Interviewer: The target is the cobalamin synthesis CobW domain protein from Marinomonas mediterranea.

Target sequence: MKSEVLKIDAYIPSKPAAFSLSHHAGNIRSYCLVFDELLPEESFAYWLELMSTMRAENILRIKGIIEFKEKPDTPVIIHGVQQVVHPFVPMPEWPSEDTRSRLVVIGENLNGSEITVTFERYVGVRASLL

Starting binder sequence: SEEEREERIERMFKFFLRVMAVFQKIGGEKGFKKFAKLLREFAKVLYSKDPEKDFEKFKKKVKKYFDKIGVDFDPDD

This is the structural model for those sequences.
């Protein structure tokens, strides 16, 4: 029997150990990932938790509009500041005719290909970097 | 050296990615909560005063948990 899909209102990321912006003196960059298919909600939640914890010193901001396979036609807002990722907020409709899911990662000393490779491996959806 | 430190961190991170893959297969709310807890502990290992010693303890903890829930996992693979 397969495990149940993680419900979105039960996904509240754990706050990692203390993190300080005093270490932000490096090269700041932003990466926009675009996806041509719907995302699996549970796998995305695992990847997001991993990145927000293990790359906490590198990631300053995460923002996105995501549509999950489990909840079609119901895009949600993803936003996080440093180690804190807020609960997903449903949108009543897409803000434009482009309904591709998008995720923006803003960080210091981030490698864009590392982001896309880990995403494809652990979420199973191809990520195109703009 | 910095090279040795970076190699250690990469090795430990690769181990944890294997742990994550197991939890993704298990799924479920309890599984995700346990994964998140282990991830927080793992982050503390990486920044501890003796990361190698704490990592060995962490591997044993992970193996014990997987044994408890009937999951076959080789911590040294």

Designer: All structures and binding outcomes here are a model's predictions, and none is measured in an assay.

Interviewer: The first candidate has M20→A, in the binder's first helix. How does it fare?

Designer: It is computed to be unfavorable, so the starting design remains the running best. Alanine removes most of a long nonpolar side chain, but neither version has a reliable position on the target, so contacts cannot explain the result.

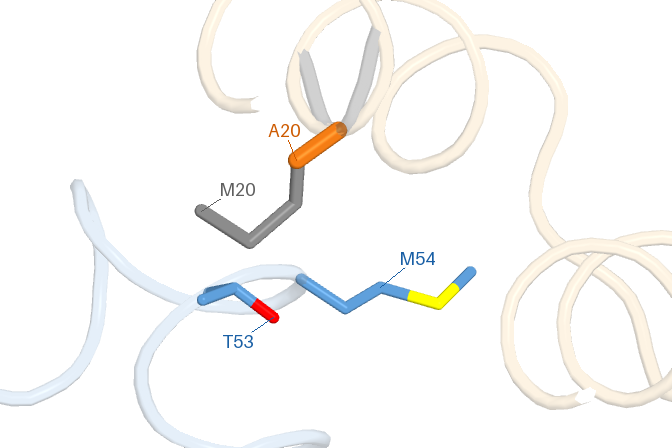
M20→A near target T53 and M54, with the old binder overlaid on the new pose, the old side chain gray, the new one orange and target residues blue. Throughout, dashed lines are the polar contacts of just the one model drawn; the text follows the consensus of the predictions, so the two can differ.

Interviewer: What about F35→W, in the second helix?

Designer: That is also computed to be unfavorable and is dropped. Tryptophan offers a larger aromatic surface than phenylalanine, but the binder's placement is still too uncertain to suggest a cause.

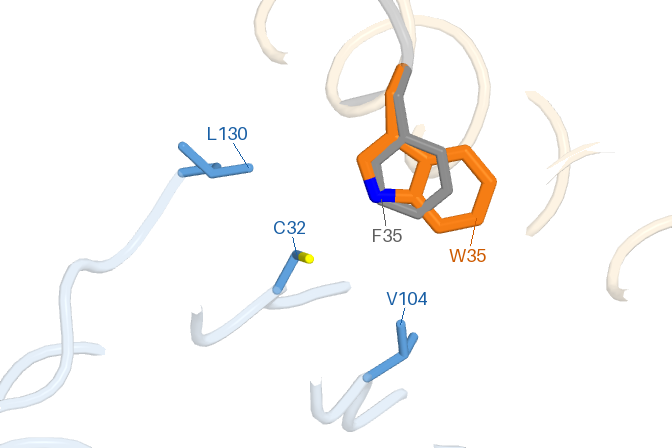
F35→W near target C32, V104 and L130, with the old binder overlaid on the new pose.

Interviewer: And F42→I, further along that helix?

Designer: This substitution is computed to be strongly favorable and becomes the running best. The binder now takes a well-defined position, with its I42 against target M54. Isoleucine keeps the position nonpolar, which suits a methionine neighbor, and its smaller size may let the helix settle where the ring does not fit.

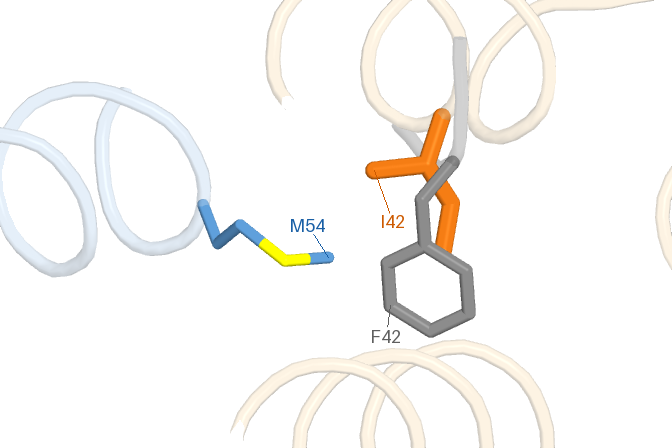
F42→I beside target M54.

Interviewer: With that carried forward, what does F13→D do in the first helix?

Designer: The computed effect is strongly unfavorable. Binder F13 lies against target L50, M51, M54, R55 and E114, and with aspartate the binder has no dependable placement. A short, charged side chain probably cannot replace a ring covering so much nonpolar surface.

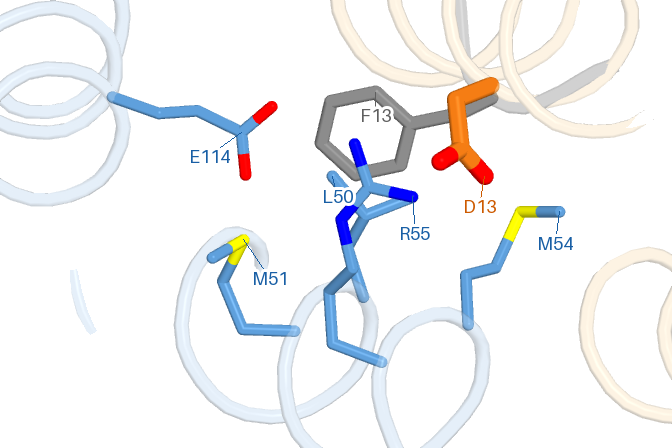
F13→D overlaid on the earlier pose, with target L50, M51, M54, R55 and E114.

Interviewer: How does L39→R, in the second helix, compare?

Designer: It too is computed to be strongly unfavorable. Binder L39 nestles among E49, L50, T53 and M54 on a target helix, whereas arginine leaves the complex poorly defined. Its length and charge are likely hard to accommodate in that partly nonpolar site.

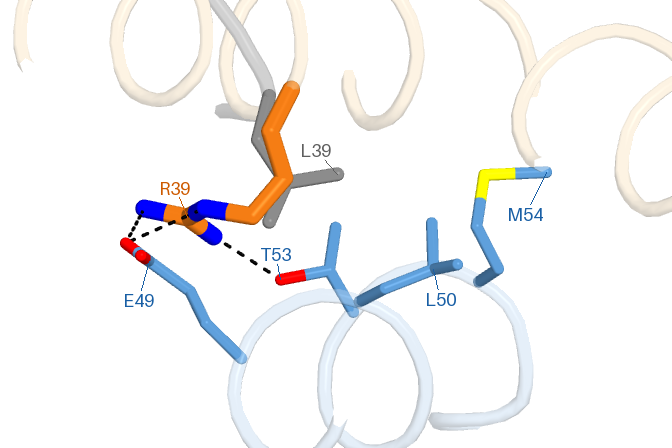
L39→R with target E49, L50, T53 and M54.

Interviewer: What happens one helical turn later, with A43→R?

Designer: Here arginine is computed to be favorable, and it joins the running best. Binder A43 only grazes target T53. R43 rests against that residue, hydrogen bonds to its backbone and forms a salt bridge with target E57. Binder R5 loses its own bridge to E57, and binder F35 shifts from target E49 to L50. Arginine's reach toward polar partners plausibly explains the gain.

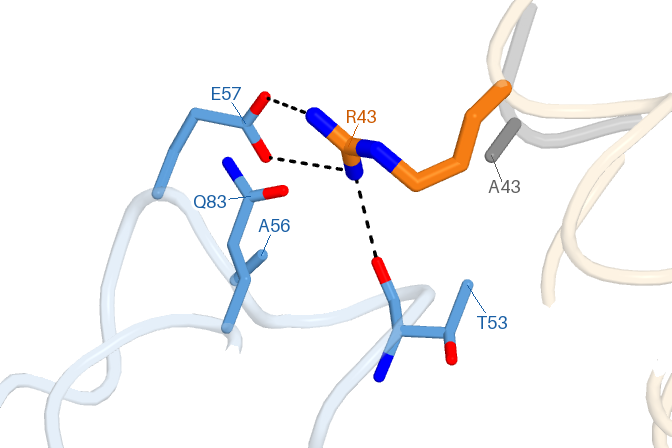
A43→R with target T53, A56, E57 and Q83.

Interviewer: The next candidate pairs F16→M in the first helix with A36→K in the second. What is the result?

Designer: Together they are computed to be favorable, and both are kept. Binder position 16 trades contact with target L50 for M54, while K36 lies against target E49, as the alanine does. Elsewhere, binder L17 meets target T118, binder A21 meets target Y122, and binder Q24 gains a hydrogen bond to the backbone of target S43. Flexible methionine may help the first helix settle, and lysine may complement the nearby negative charge, but neither can be credited alone.

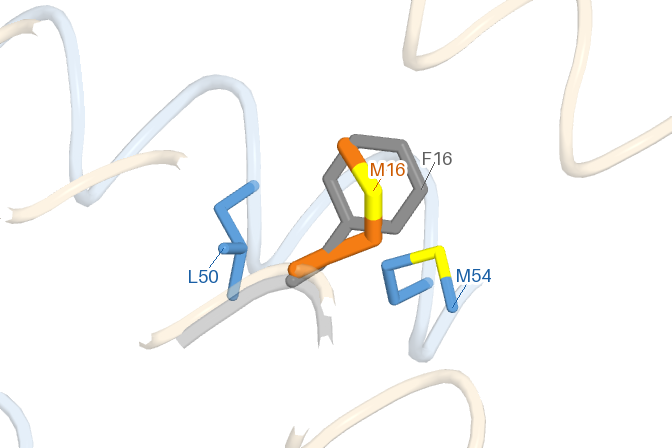
F16→M with target L50 and M54.

Interviewer: What about Q24→I, late in the first helix?

Designer: It is computed to be about neutral, so the running best keeps glutamine. Binder Q24 hydrogen bonds to the target backbone at S43 and Y122 and touches Y46 and Y122. Isoleucine gives up those bonds and leans on target S43 and Y46, while the backbone of binder G31 gains a hydrogen bond to Y46. The gains may offset the losses.

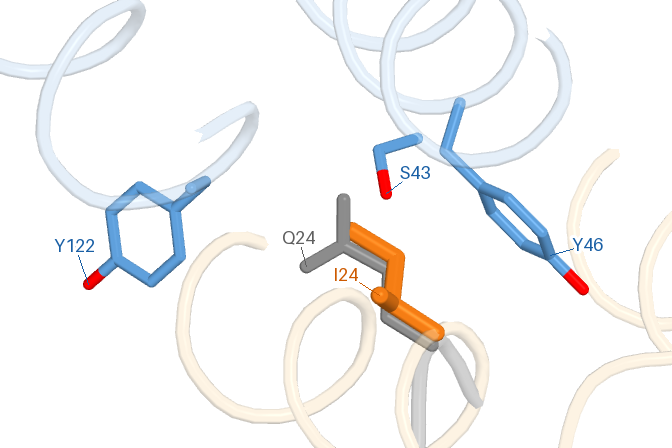
Q24→I with target S43, Y46 and Y122.

Interviewer: Back in the second helix, how does L39→E fare?

Designer: Glutamate is computed to be strongly unfavorable. It hydrogen bonds to target T53 and the backbone of L50, but loses leucine's contact with M54 and brings a negative charge close to target E49. Binder I42 also leaves M54, and binder R43 loses its bond to the T53 backbone. Charge repulsion and poorer nonpolar contact probably outweigh the additions, which include a salt bridge from binder R5 to target E57.

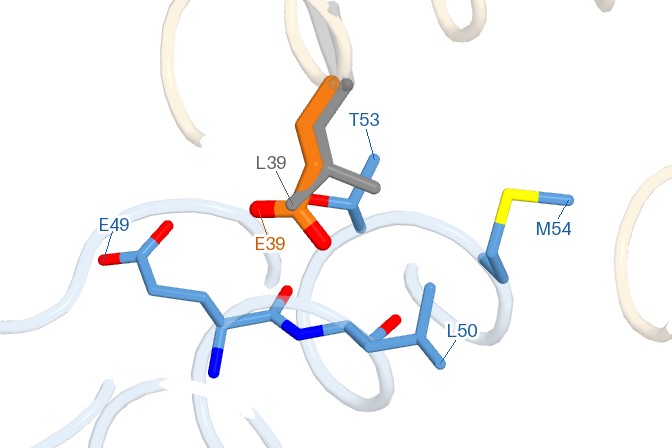
L39→E with target E49, L50, T53 and M54.

Interviewer: And glutamate in the first helix, as F13→E?

Designer: That candidate is computed to be unfavorable. Binder E13 still touches target M54 and forms a salt bridge with R55, but the ring's contacts with L50, M51 and E114 disappear. Binder E6 replaces E10 as another partner of R55, and binder M16 loses M54. Charge pairing apparently does not repay the lost nonpolar coverage.

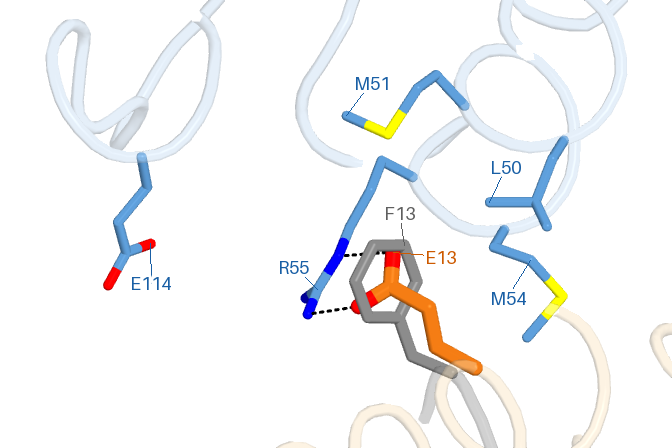
F13→E with target L50, M51, M54, R55 and E114.

Interviewer: What does an uncharged substitution, L39→N, do?

Designer: Its computed effect is unfavorable, though less so than glutamate's at this position. Asparagine hydrogen bonds to target T53 and the backbone of E49 and stays against L50, but both it and binder M16 lose contact with target M54. This suggests that the site prefers nonpolar bulk even when a polar side chain finds partners.

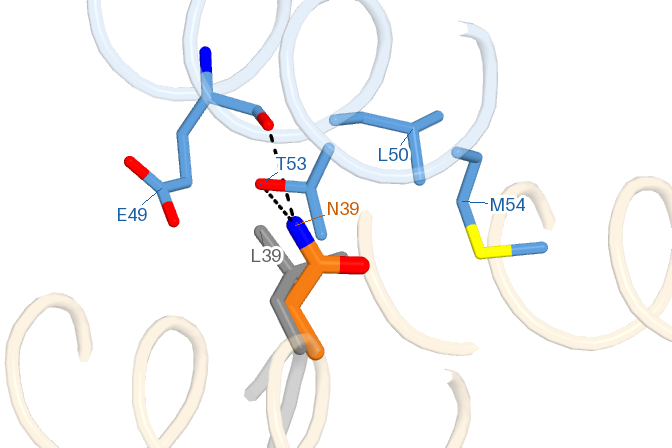
L39→N with target E49, L50, T53 and M54.

Interviewer: Suppose F13→E comes together with L39→D?

Designer: The pair is computed to be strongly unfavorable, and no trustworthy arrangement of the complex emerges. Both original side chains cover target L50 and M54, so making them acidic probably strips nonpolar support from both binder helices. Aspartate's own share is not isolated.

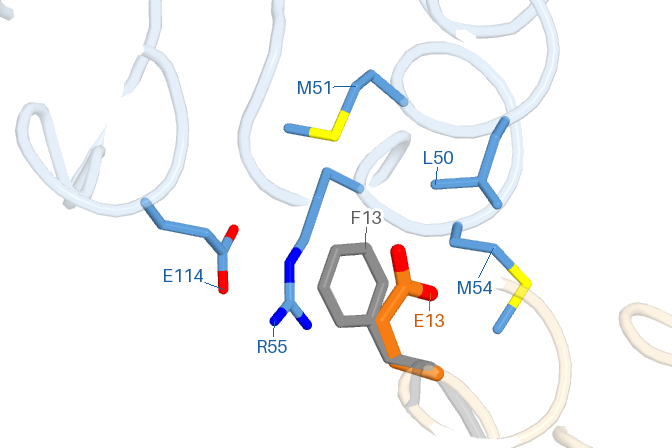
F13→E in the variant overlaid on the earlier pose, with target L50, M51, M54, R55 and E114.

Interviewer: How about F23→I, in the first helix, combined with L39→E?

Designer: Again the computed outcome is strongly unfavorable. Binder F23 rests on target Y46, while isoleucine finds no lasting contact. Binder E39 hydrogen bonds to target T53, but loses M54 and sits near the like charge of E49. L39→E is already very costly alone, so the effect of shrinking position 23 remains unclear.

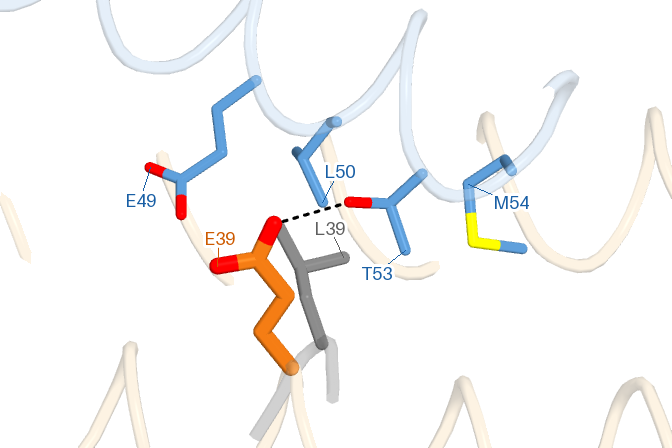
L39→E in the paired candidate, with target E49, L50, T53 and M54.

Interviewer: What follows from F13→Q with M16→F, both in the first helix?

Designer: They are computed to be strongly unfavorable. Of the target residues that binder F13 touches, glutamine keeps only M54, and the restored F16 moves from target M54 back to L50. Binder A21 also loses target Y122. Losing the ring at position 13 is a plausible cause, given the other variants there, but the reversal at 16 may contribute.

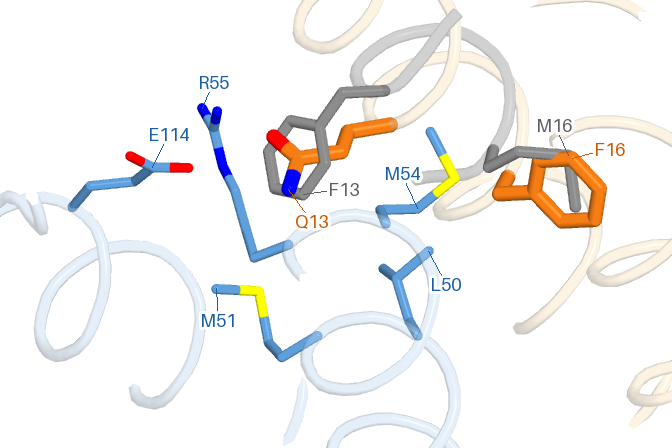
F13→Q and M16→F with target L50, M51, M54, R55 and E114.

Interviewer: And I42→N, in the second helix?

Designer: Asparagine there is computed to be unfavorable. It only brushes target M54, which isoleucine sits against, and binder R43 loses its salt bridge to target E57. Since isoleucine outranks phenylalanine too, the position seems to need both moderate size and nonpolar character.

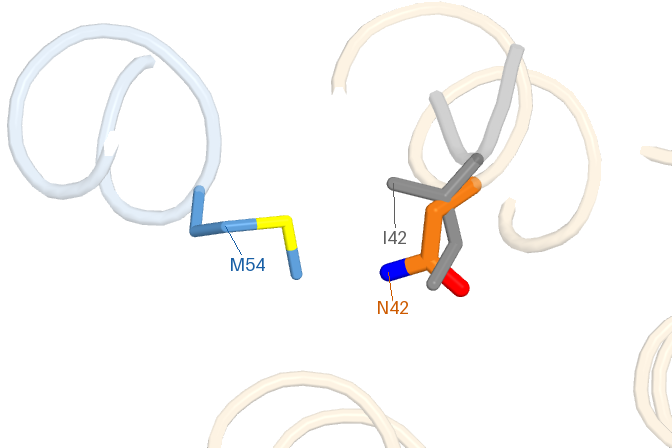
I42→N beside target M54.

Interviewer: What does Q24→M do in the first helix?

Designer: It is computed to make little difference, and the running best stands. Methionine touches target S43, Y46 and Y122 without glutamine's hydrogen bonds. As with isoleucine, nonpolar contact appears to be a roughly even exchange for them.

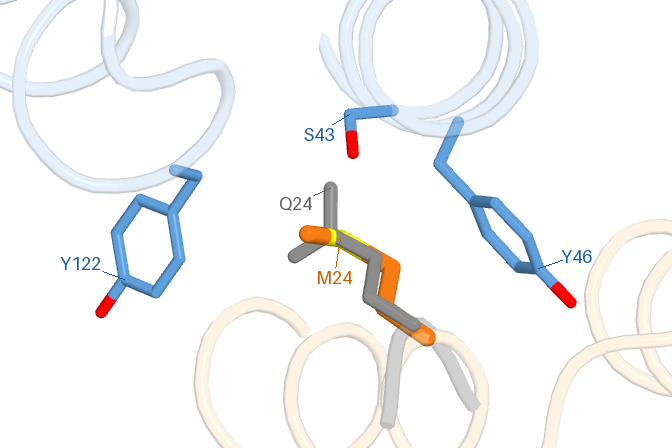
Q24→M with target S43, Y46 and Y122.

Interviewer: Which candidate is best overall?

Designer: The one carrying F42→I, A43→R, F16→M and A36→K. It is computed to be far more favorable than the start, and its interface is predicted with confidence.

Its sequence: SEEEREERIERMFKFMLRVMAVFQKIGGEKGFKKFKKLLREIRKVLYSKDPEKDFEKFKKKVKKYFDKIGVDFDPDD

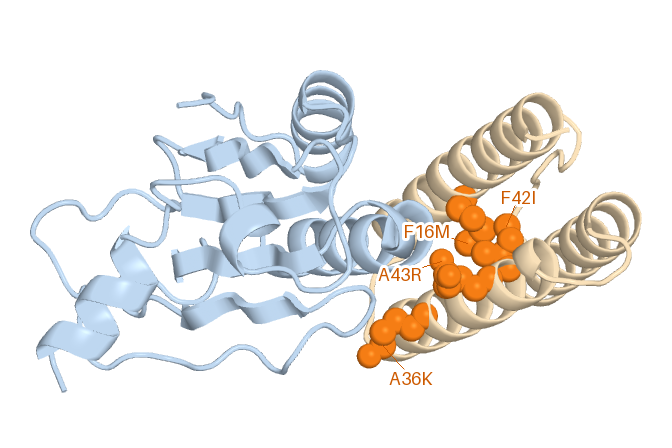
The whole final complex, with the target pale blue, the binder pale orange and side chains that differ from the start as orange spheres.

Interviewer: So what does this target want from a binder?

Designer: The predictions favor nonpolar coverage of target L50 and M54 from both binder helices: an aromatic ring at position 13, leucine at 39 and a compact nonpolar side chain such as isoleucine at 42. Methionine at 16 adjoins them, though it is favored only as part of a pair with lysine at 36. Binder L17, M20, A21, F23, F32 and F35 extend the modelled interface around target Y46 and Y122.

Polar contacts are favored beside this patch, especially arginine at binder position 43, reaching target T53 and E57. Binder position 24 is tolerant, taking glutamine, isoleucine or methionine about equally well. The predictions argue against phenylalanine or asparagine at binder position 42, and against charged or polar replacements at 13 and 39, even when they add a hydrogen bond or salt bridge.